# Nanobody mutations against a peptidase C39-like domain-containing protein

Target sequence: MTTESNMFEFYNPNPYEKNVGDCTVRAISKALEQDWYRTYLGLCIEGAVRGDMPSANATWGAYLRRHGFRRDMAPEDMTVAEFAMGHPNGTYILALSGHVVCLQDGVIYDTWHSEHETVLYYWQKG

Starting nanobody, numbered sequentially along the chain: QVQLVESGGGLVQAGGSLRLSCTASGRTSSIYIMAWFRQAPGKEREFLATVSWSSGRTYYMDSVKGRFTISRDKGKNTVYLQMDSLKPEDTAVYYCTALDRGYTFRPYWGQGTQVTVSS

Folding the sequences together gives this model.
Amino acid sequence: MTTESNMFEFYNPNPYEKNVGDCTVRAISKALEQDWYRTYLGLCIEGAVRGDMPSANATWGAYLRRHGFRRDMAPEDMTVAEFAMGHPNGTYILALSGHVVCLQDGVIYDTWHSEHETVLYYWQKG
Amino acid sequence: QVQLVESGGGLVQAGGSLRLSCTASGRTSSIYIMAWFRQAPGKEREFLATVSWSSGRTYYMDSVKGRFTISRDKGKNTVYLQMDSLKPEDTAVYYCTALDRGYTFRPYWGQGTQVTVSS
């Protein structure tokens, strides 16, 4: 049995502790060290300016770009766990199929375990 | 839970080869990734390579790509690390890890096996 480093930490910044479709708000809140409301409103403004949904990839991507993130492709079929093991330092937003998570200093912050899922692309703090 | 037992470490001359083994026991049915790390004295643990349990797909860090080969034998619940063209810089304690879909926030770790490469 191992008791060493945790790869996952439960994190739900939703002030009502609800389980809703707010994974982009959640991940970005952790990545930017800002509260859920600020992220929510920031994405809403970004979406309104762009004429698109706050949850659209182009919208939350533009929000991240304004905050110094750059997008890159992940190696084919790399899991979240493998990505985390290979990136022990720094802040990343990982885009999965239908889900978004924050990786910070080798730890996944989310409300459920997605370590076995495939990373499609990621944003890294530049 | 899952217990990992490593073997195959030892003393070897630079340029030589060594094969490490790691056998998993216990609740192994949900393991999806096995990996190797190493830790040299005074350094942080360094990720080396992974193998997908189901598909056999592998990934390597650049520091070992081309010299080390990770593989697995599902029938023996064993992962291997074939280390070729060893250098003194490869001297470290080598650790096997396993990731389990049911308990993924803490990887399982072996106790480690010492590899020493003499110049």
């Amino acid at each position: 049995m191992t008791t060493e480093s945790n790869m996952f930490e439960f994190y739900n910044p939703n002030p009502y502790e609800k389980n809703v479709g707010d994974c982009t708000v959640r991940a970005i809140s952790k990545a930017l060290e800002q509260d859920w409301y600020r992220t929510y409103l920031g994405l809403c403004i970004e979406g309104a300016v762009r004429g698109d949904m706050p949850s659209a990839n182009a919208t939350w991507g533009a929000y991240l770009r304004r905050h110094g993130f750059r997008r890159d492709m992940a190696p084919e079929d790399m899991t979240v766990a493998e990505f985390a093991m290979g990136h022990p330092n720094g802040t990343y937003i990982l885009a999965l199929s239908g889900h978004v998570v924050c990786l910070q200093d080798g730890v996944i912050y989310d409300t459920w375990h997605s370590e076995h899922e495939t990373v499609l692309y990621y944003w890294q703090k530049g | 839970q899952v217990q990992l037992v490593e073997s195959g470490g030892g003393l070897v001359q630079a340029g030589g080869s060594l094969r490490l083994s790691c056998t998993a026991s216990g609740r192994t049915s949900s393991i999806y990734i096995m990996a190797w790390f190493r830790q040299a004295p005074g350094k942080e643990r360094e990720f080396l390579a992974t193998v997908s349990w189901s598909s056999g797909r592998t990934y390597y860090m650049d520091s070992v790509k081309g010299r080390f080969t990770i593989s697995r034998d599902k029938g023996k619940n064993t992962v291997y690390l074939q280390m070729d063209s060893l250098k003194p810089e490869d001297t470290a304690v080598y650790y096997c890890t396993a990731l389990d879909r049911g308990y993924t926030f803490r990887p399982y770790w072996g106790q480690g096996t010492q590899v020493t490469v003499s110049s």

All structures and binding outcomes here were computed rather than measured.

## Trial 1: Tyr32→Arg + Leu99→Ser + Tyr108→Arg

The starting nanobody was the first reference. Its CDR1 Tyr32 lay against target His116; in CDR3, Leu99 grazed target Ala81 and Met85, and Tyr108 had no steady partner. Predicted binding under these mutations was severely impaired. No reliable pose emerged, leaving the cause unresolved.

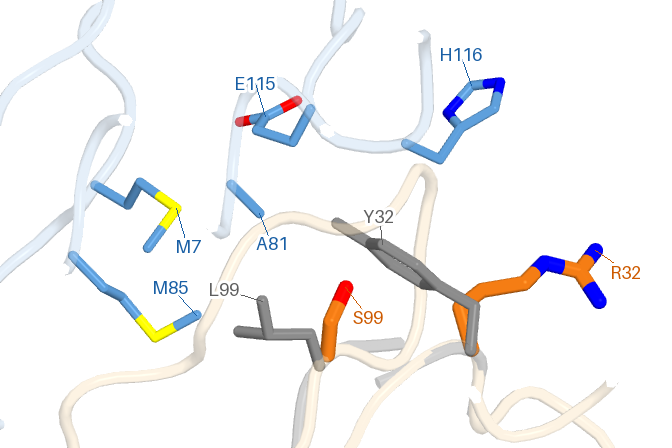
Tyr32→Arg and Leu99→Ser overlaid on the reference pose near target Met85 and His116, with old side chains gray, new ones orange and target residues blue. Here and below, any dashes link polar atoms that lie close in one sampled model; some don't hold up in repeat predictions, and the text doesn't count them.

## Trial 2: Tyr32→Phe + Thr50→Asp

Tyr32 touched target His116, and CDR2 Thr50 hydrogen-bonded to target Glu82. The pair yielded a much looser predicted binder. Its placement was uncertain, but Asp50 may have repelled the like-charged glutamate.

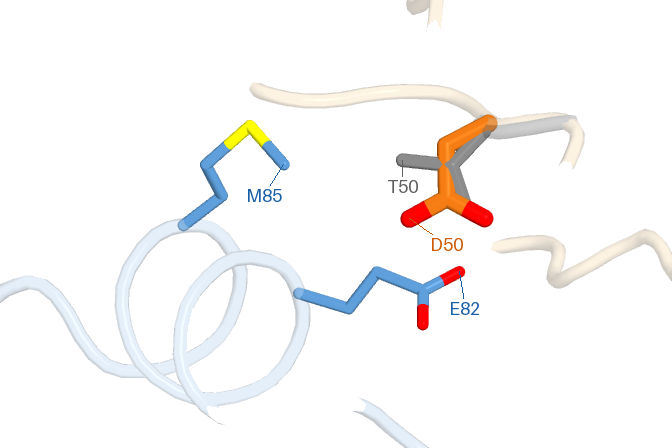
Thr50→Asp overlaid on the reference pose near target Glu82 and Met85.

## Trial 3: Ser52→Ala + Arg57→Lys

In CDR2, Ser52 had no steady partner, while Arg57 bonded to the target's Asp77 backbone and formed a salt bridge with its Glu82. Much predicted affinity was lost, and no dependable pose remained. Lysine keeps the charge but may not bridge both sites as arginine's branched tip can.

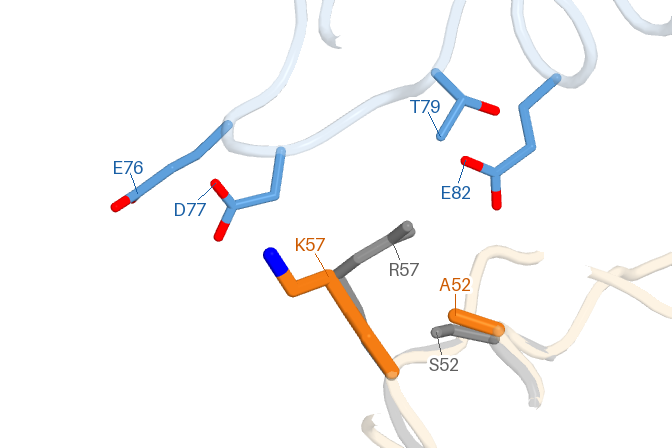
Ser52→Ala and Arg57→Lys overlaid on the reference pose near target Asp77 and Glu82.

## Trial 4: Leu99→Asn + Thr104→Tyr

Leu99 brushed target Ala81 and Met85, and CDR3 Thr104 hydrogen-bonded to target Glu115. Modelled binding was greatly impaired, with no credible pose. As in trial 1, a polar residue at 99 may have suited its nonpolar surroundings poorly.

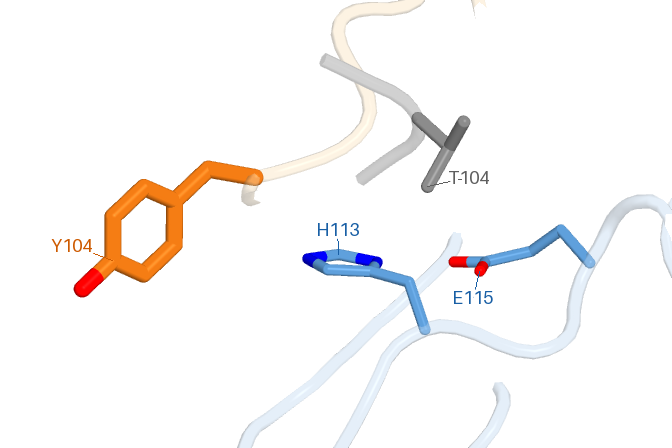
Thr104→Tyr overlaid on the reference pose near target His113 and Glu115.

## Trial 5: Phe105→His + Arg106→Lys

CDR3 Phe105 contacted target Asn6, Phe8 and His113 and paired backbones with Met7; Arg106 skimmed target residues 4–6. The mutations yielded a tighter predicted binder, which became the reference. His105 retained only target His113, Lys106 grazed target Asn6, and Thr104 released target Glu115. These thinner contacts did not explain the gain.

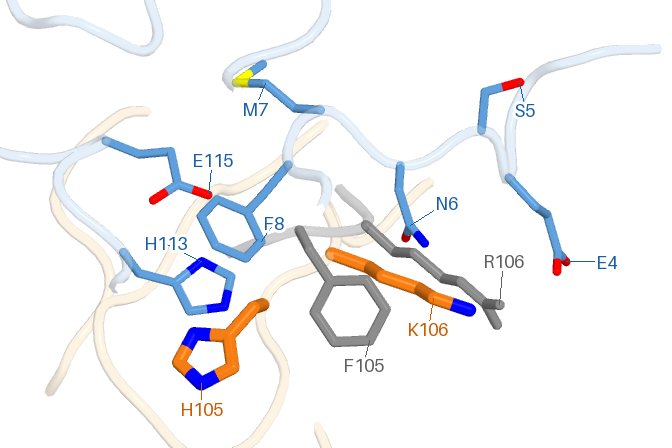
Phe105→His and Arg106→Lys near target Asn6, Met7 and His113.

## Trial 6: Tyr59→Met + His105→Tyr

CDR2 Tyr59 rested on target Met78, and His105 on target His113. Computed affinity fell sharply. Both contacts survived and Met59 also reached target Glu82, but binder Met61 and Arg101 left target Gly86 and His116, respectively. Those indirect losses may have contributed.

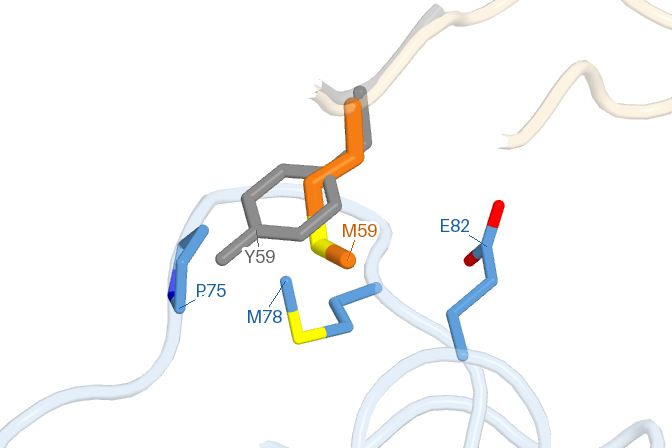
Tyr59→Met near target Pro75, Met78 and Glu82.

## Trial 7: Tyr32→Leu + Tyr59→Val

Tyr32 contacted target Glu115 and His116, and Tyr59 met target Met78. Predicted binding was strongly impaired, and the variant could not be placed reliably. Together with trial 6, this suggested a role for the ring at 59.

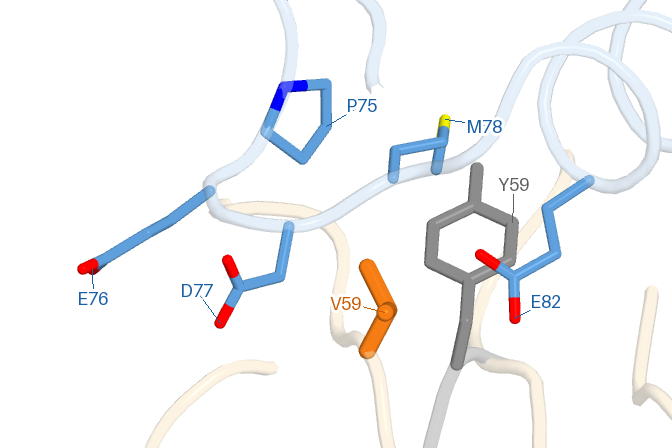
Tyr59→Val near target Pro75 and Met78.

## Trial 8: Ile33→Leu + Arg57→Ile

CDR1 Ile33 pressed against target Glu82, while Arg57 linked that residue to the target's Asp77 backbone. The result was a far looser predicted binder without a trustworthy pose. An isoleucine side chain can form neither of those polar links, a plausible cause.

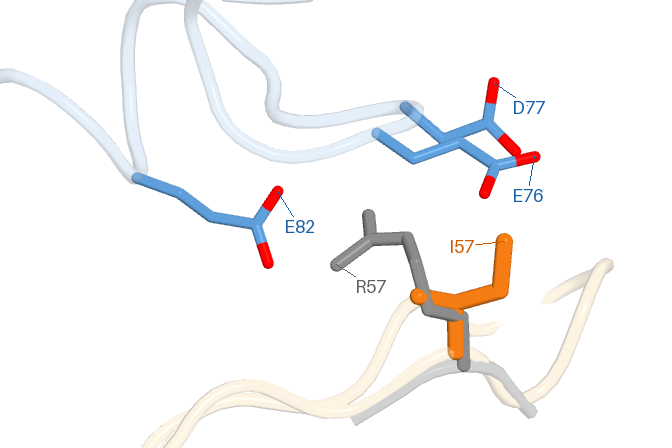
Arg57→Ile overlaid on the reference pose near target Asp77 and Glu82.

## Trial 9: Thr104→Asn + His105→Trp

Thr104 now lacked a steady partner, and His105 touched target His113. Predicted affinity was gained, and both mutations were carried forward. In a shifted pose, Asn104 paired backbones with target Met7 and Phe8, while Trp105 bonded to the target's Met7 backbone and contacted Ala81 and Glu115. The large indole and added backbone pairing probably anchored CDR3 together.

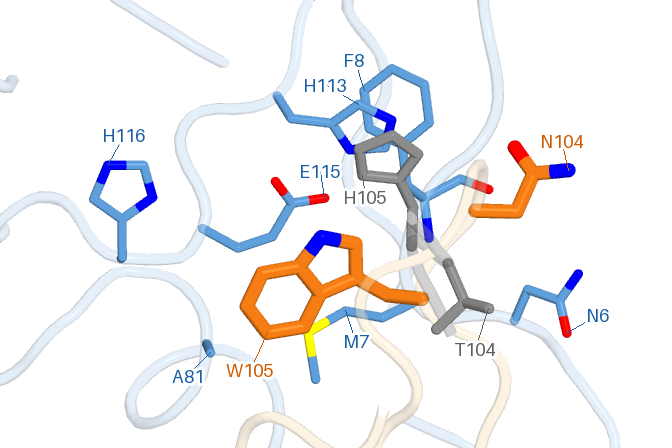
Thr104→Asn and His105→Trp near target Met7, Phe8, Ala81 and Glu115.

## Trial 10: Ser52→Arg + Tyr103→Gly

Neither Ser52 nor CDR3 Tyr103 engaged the target steadily. Modelled binding was preserved, and the reference stood. Arg52 gained a salt bridge to target Glu82 and a bond to the Asp77 backbone, while Gly103 remained uninvolved. Losses elsewhere, including binder Tyr32 leaving target His116, may have offset this.

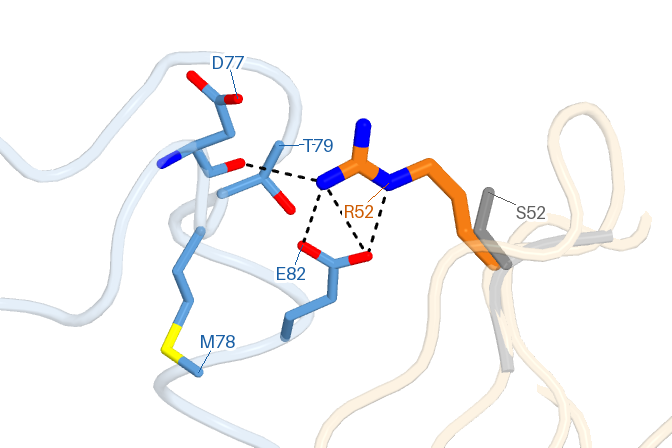
Ser52→Arg near target Asp77 and Glu82, with the reference overlaid on the new pose.

## Trial 11: Ile33→Leu + Arg57→Lys + Lys106→Arg

Ile33 and Lys106 grazed target Ala81 and Asn6, respectively, while Arg57 held target Asp77 and Glu82. The combination yielded a much looser predicted binder. Leu33 reached target Glu82 and Met85, and Arg106 bonded to target Asn6, but Lys57 lost both polar links. Charge alone again appeared insufficient at 57.

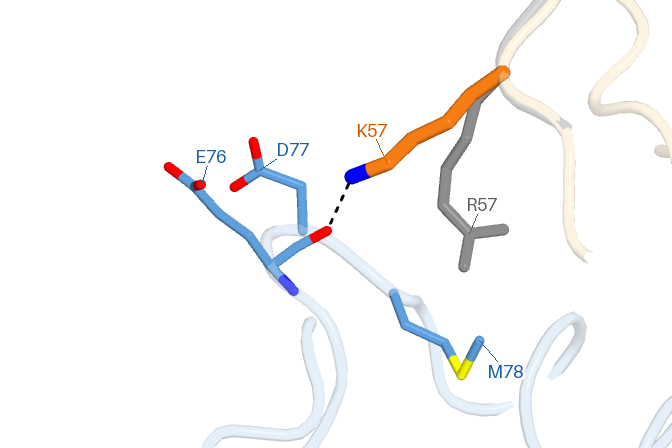
Arg57→Lys near target Glu76 and Asp77, with the reference overlaid on the new pose.

## Trial 12: Ser52→Arg + Ser55→Thr + Pro107→Ile

The two CDR2 serines had no steady partners, and CDR3 Pro107 lay against target Met1 and Ser5. Computed affinity rose, making this variant the reference. The pose shifted: Arg52 formed a salt bridge with target Glu82, Thr55 stayed free, and Ile107 paired backbones with target Ser5 while contacting Met7 and Met85. Unlike proline, isoleucine offers a backbone NH, which probably helped alongside its nonpolar side chain.

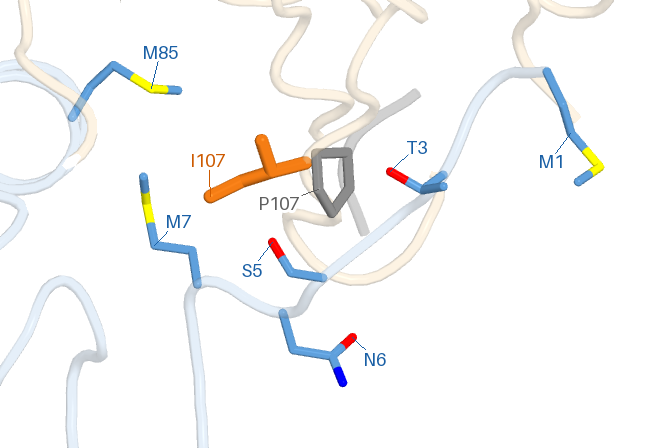
Pro107→Ile near target Ser5, Met7 and Met85.

## Trial 13: Tyr32→Ser + Ile33→Tyr

Both residues touched target Ala81, and Ile33 also met target Glu82. Predicted binding was essentially preserved, and the reference was kept. Ser32 had no steady contact, but Tyr33 hydrogen-bonded to target Thr79 and Glu82 and reached Met85, perhaps compensating.

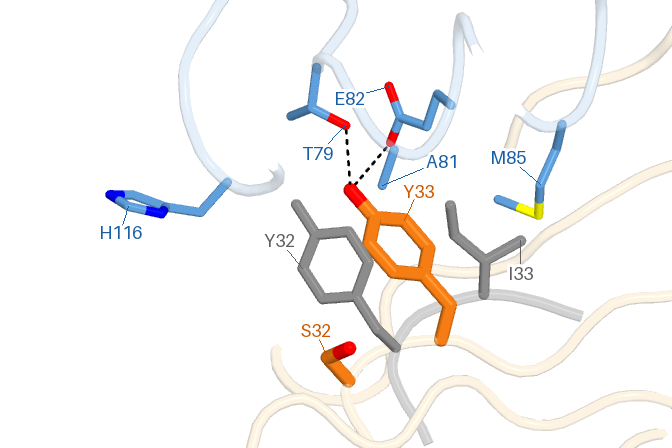
Tyr32→Ser and Ile33→Tyr near target Thr79, Ala81 and Glu82.

## Trial 14: Ile33→Leu + Ile107→Pro

Ile33 contacted target Ala81 and Glu82; Ile107 engaged target Ser5, Met7 and Met85. The pair yielded a looser predicted binder. Leu33 kept its partners and added target Met85, whereas Pro107 lost the backbone bond and the packing against both methionines, the likelier cause.

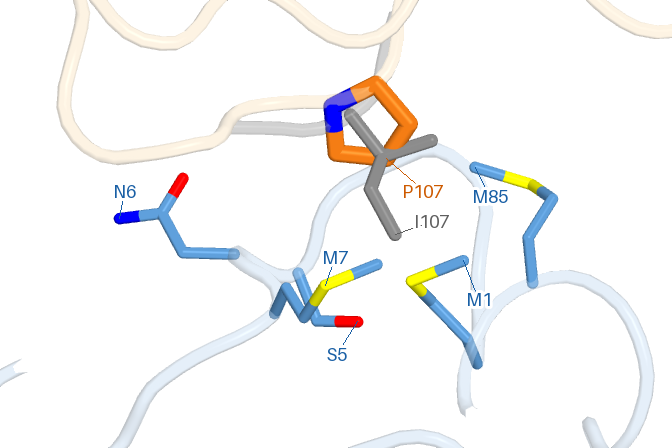
Ile107→Pro near target Ser5, Met7 and Met85.

## Trial 15: Ile33→Pro + Tyr108→Asn

Ile33 rested on target Ala81 and Glu82, and Tyr108 now lay against target Thr2 and Glu4. Much of the modelled affinity was lost. Pro33 kept only target Glu82, and Asn108 merely brushed target Thr3 and Glu4. Reduced packing at either site could have been responsible.

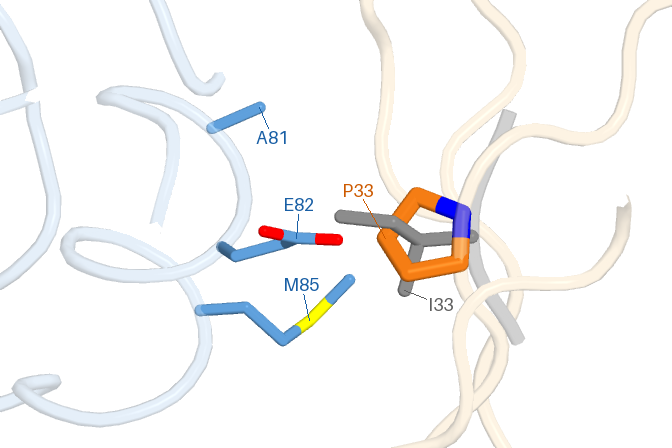
Ile33→Pro near target Ala81, Glu82 and Met85.

## Trial 16: Ile33→Leu + Arg52→Met + Asn104→His

Ile33 touched target Ala81 and Glu82, Arg52 formed a salt bridge with Glu82, and Asn104 hydrogen-bonded to target His113. Predicted binding was about unchanged, so the reference stood. Leu33 and Met52 packed against target Glu82, and His104 only grazed target His113. Binder Arg57 took over the salt bridge, possibly cushioning the change.

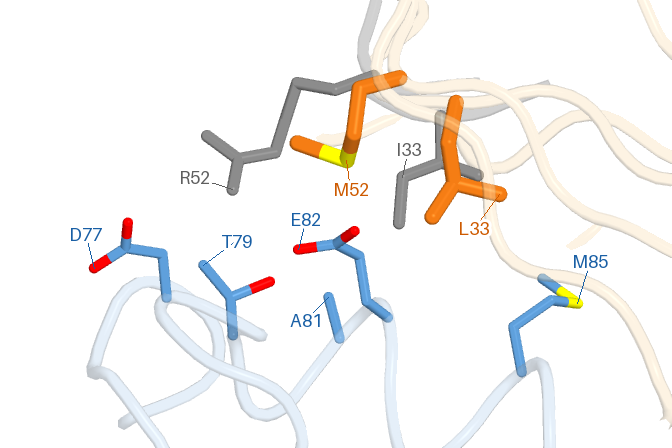
Ile33→Leu and Arg52→Met near target Glu82 and Met85.

## Trial 17: Ile33→Trp + Asn104→Ser + Ile107→Gln

Ile33 contacted target Ala81 and Glu82, Asn104 bonded to target His113, and Ile107 engaged target Ser5, Met7 and Met85. The mutations yielded a far looser predicted binder. Trp33 switched to the target's two methionines, and Ser104 lost the hydrogen bond. Gln107 kept the backbone bond but not the methionine contacts, suggesting that nonpolar packing also mattered there.

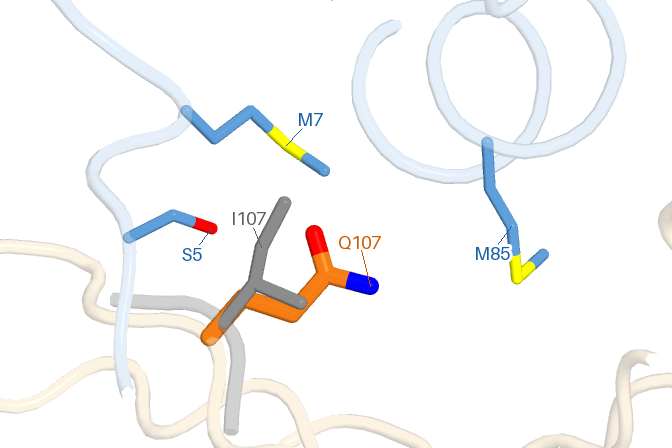
Ile107→Gln near target Ser5, Met7 and Met85.

## Final design and target preferences

The best design came from trial 12 and was predicted to bind far better than the starting nanobody, with a confidently modelled interface. It carried Ser52→Arg + Ser55→Thr + Thr104→Asn + Phe105→Trp + Arg106→Lys + Pro107→Ile.

Final sequence: QVQLVESGGGLVQAGGSLRLSCTASGRTSSIYIMAWFRQAPGKEREFLATVRWSTGRTYYMDSVKGRFTISRDKGKNTVYLQMDSLKPEDTAVYYCTALDRGYNWKIYWGQGTQVTVSS

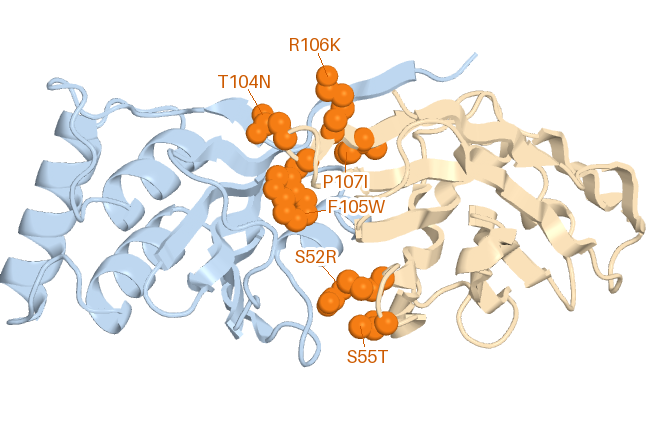
The final complex, with the target pale blue, the binder pale orange and side chains differing from the start as orange spheres.

The predictions favored backbone pairing along the target's N-terminal segment, with binder Trp105, Ile107 and framework Trp109 bonded to target Met7, Ser5 and Thr3, respectively. They favored a large indole at 105, reaching target Ala81, His113, Glu115 and His116, and nonpolar side chains at 99 and 107 against target Met7 and Met85. Binder Lys106 and Tyr108 flanked target Glu4, while Phe37 helped cover target Met85.

On the CDR2 side, the models favored an arginine, at 52 or 57, paired with target Glu82, and Tyr59 against target Pro75 and Met78. Binder position 33 tolerated leucine or tyrosine in some combinations.

The predictions disfavored replacing Arg57, Tyr59 or Tyr108, introducing an acid at 50, placing polar residues at 99, and using proline or glutamine at 107 or proline or tryptophan at 33. Because every trial combined mutations, each of these preferences remained an inference.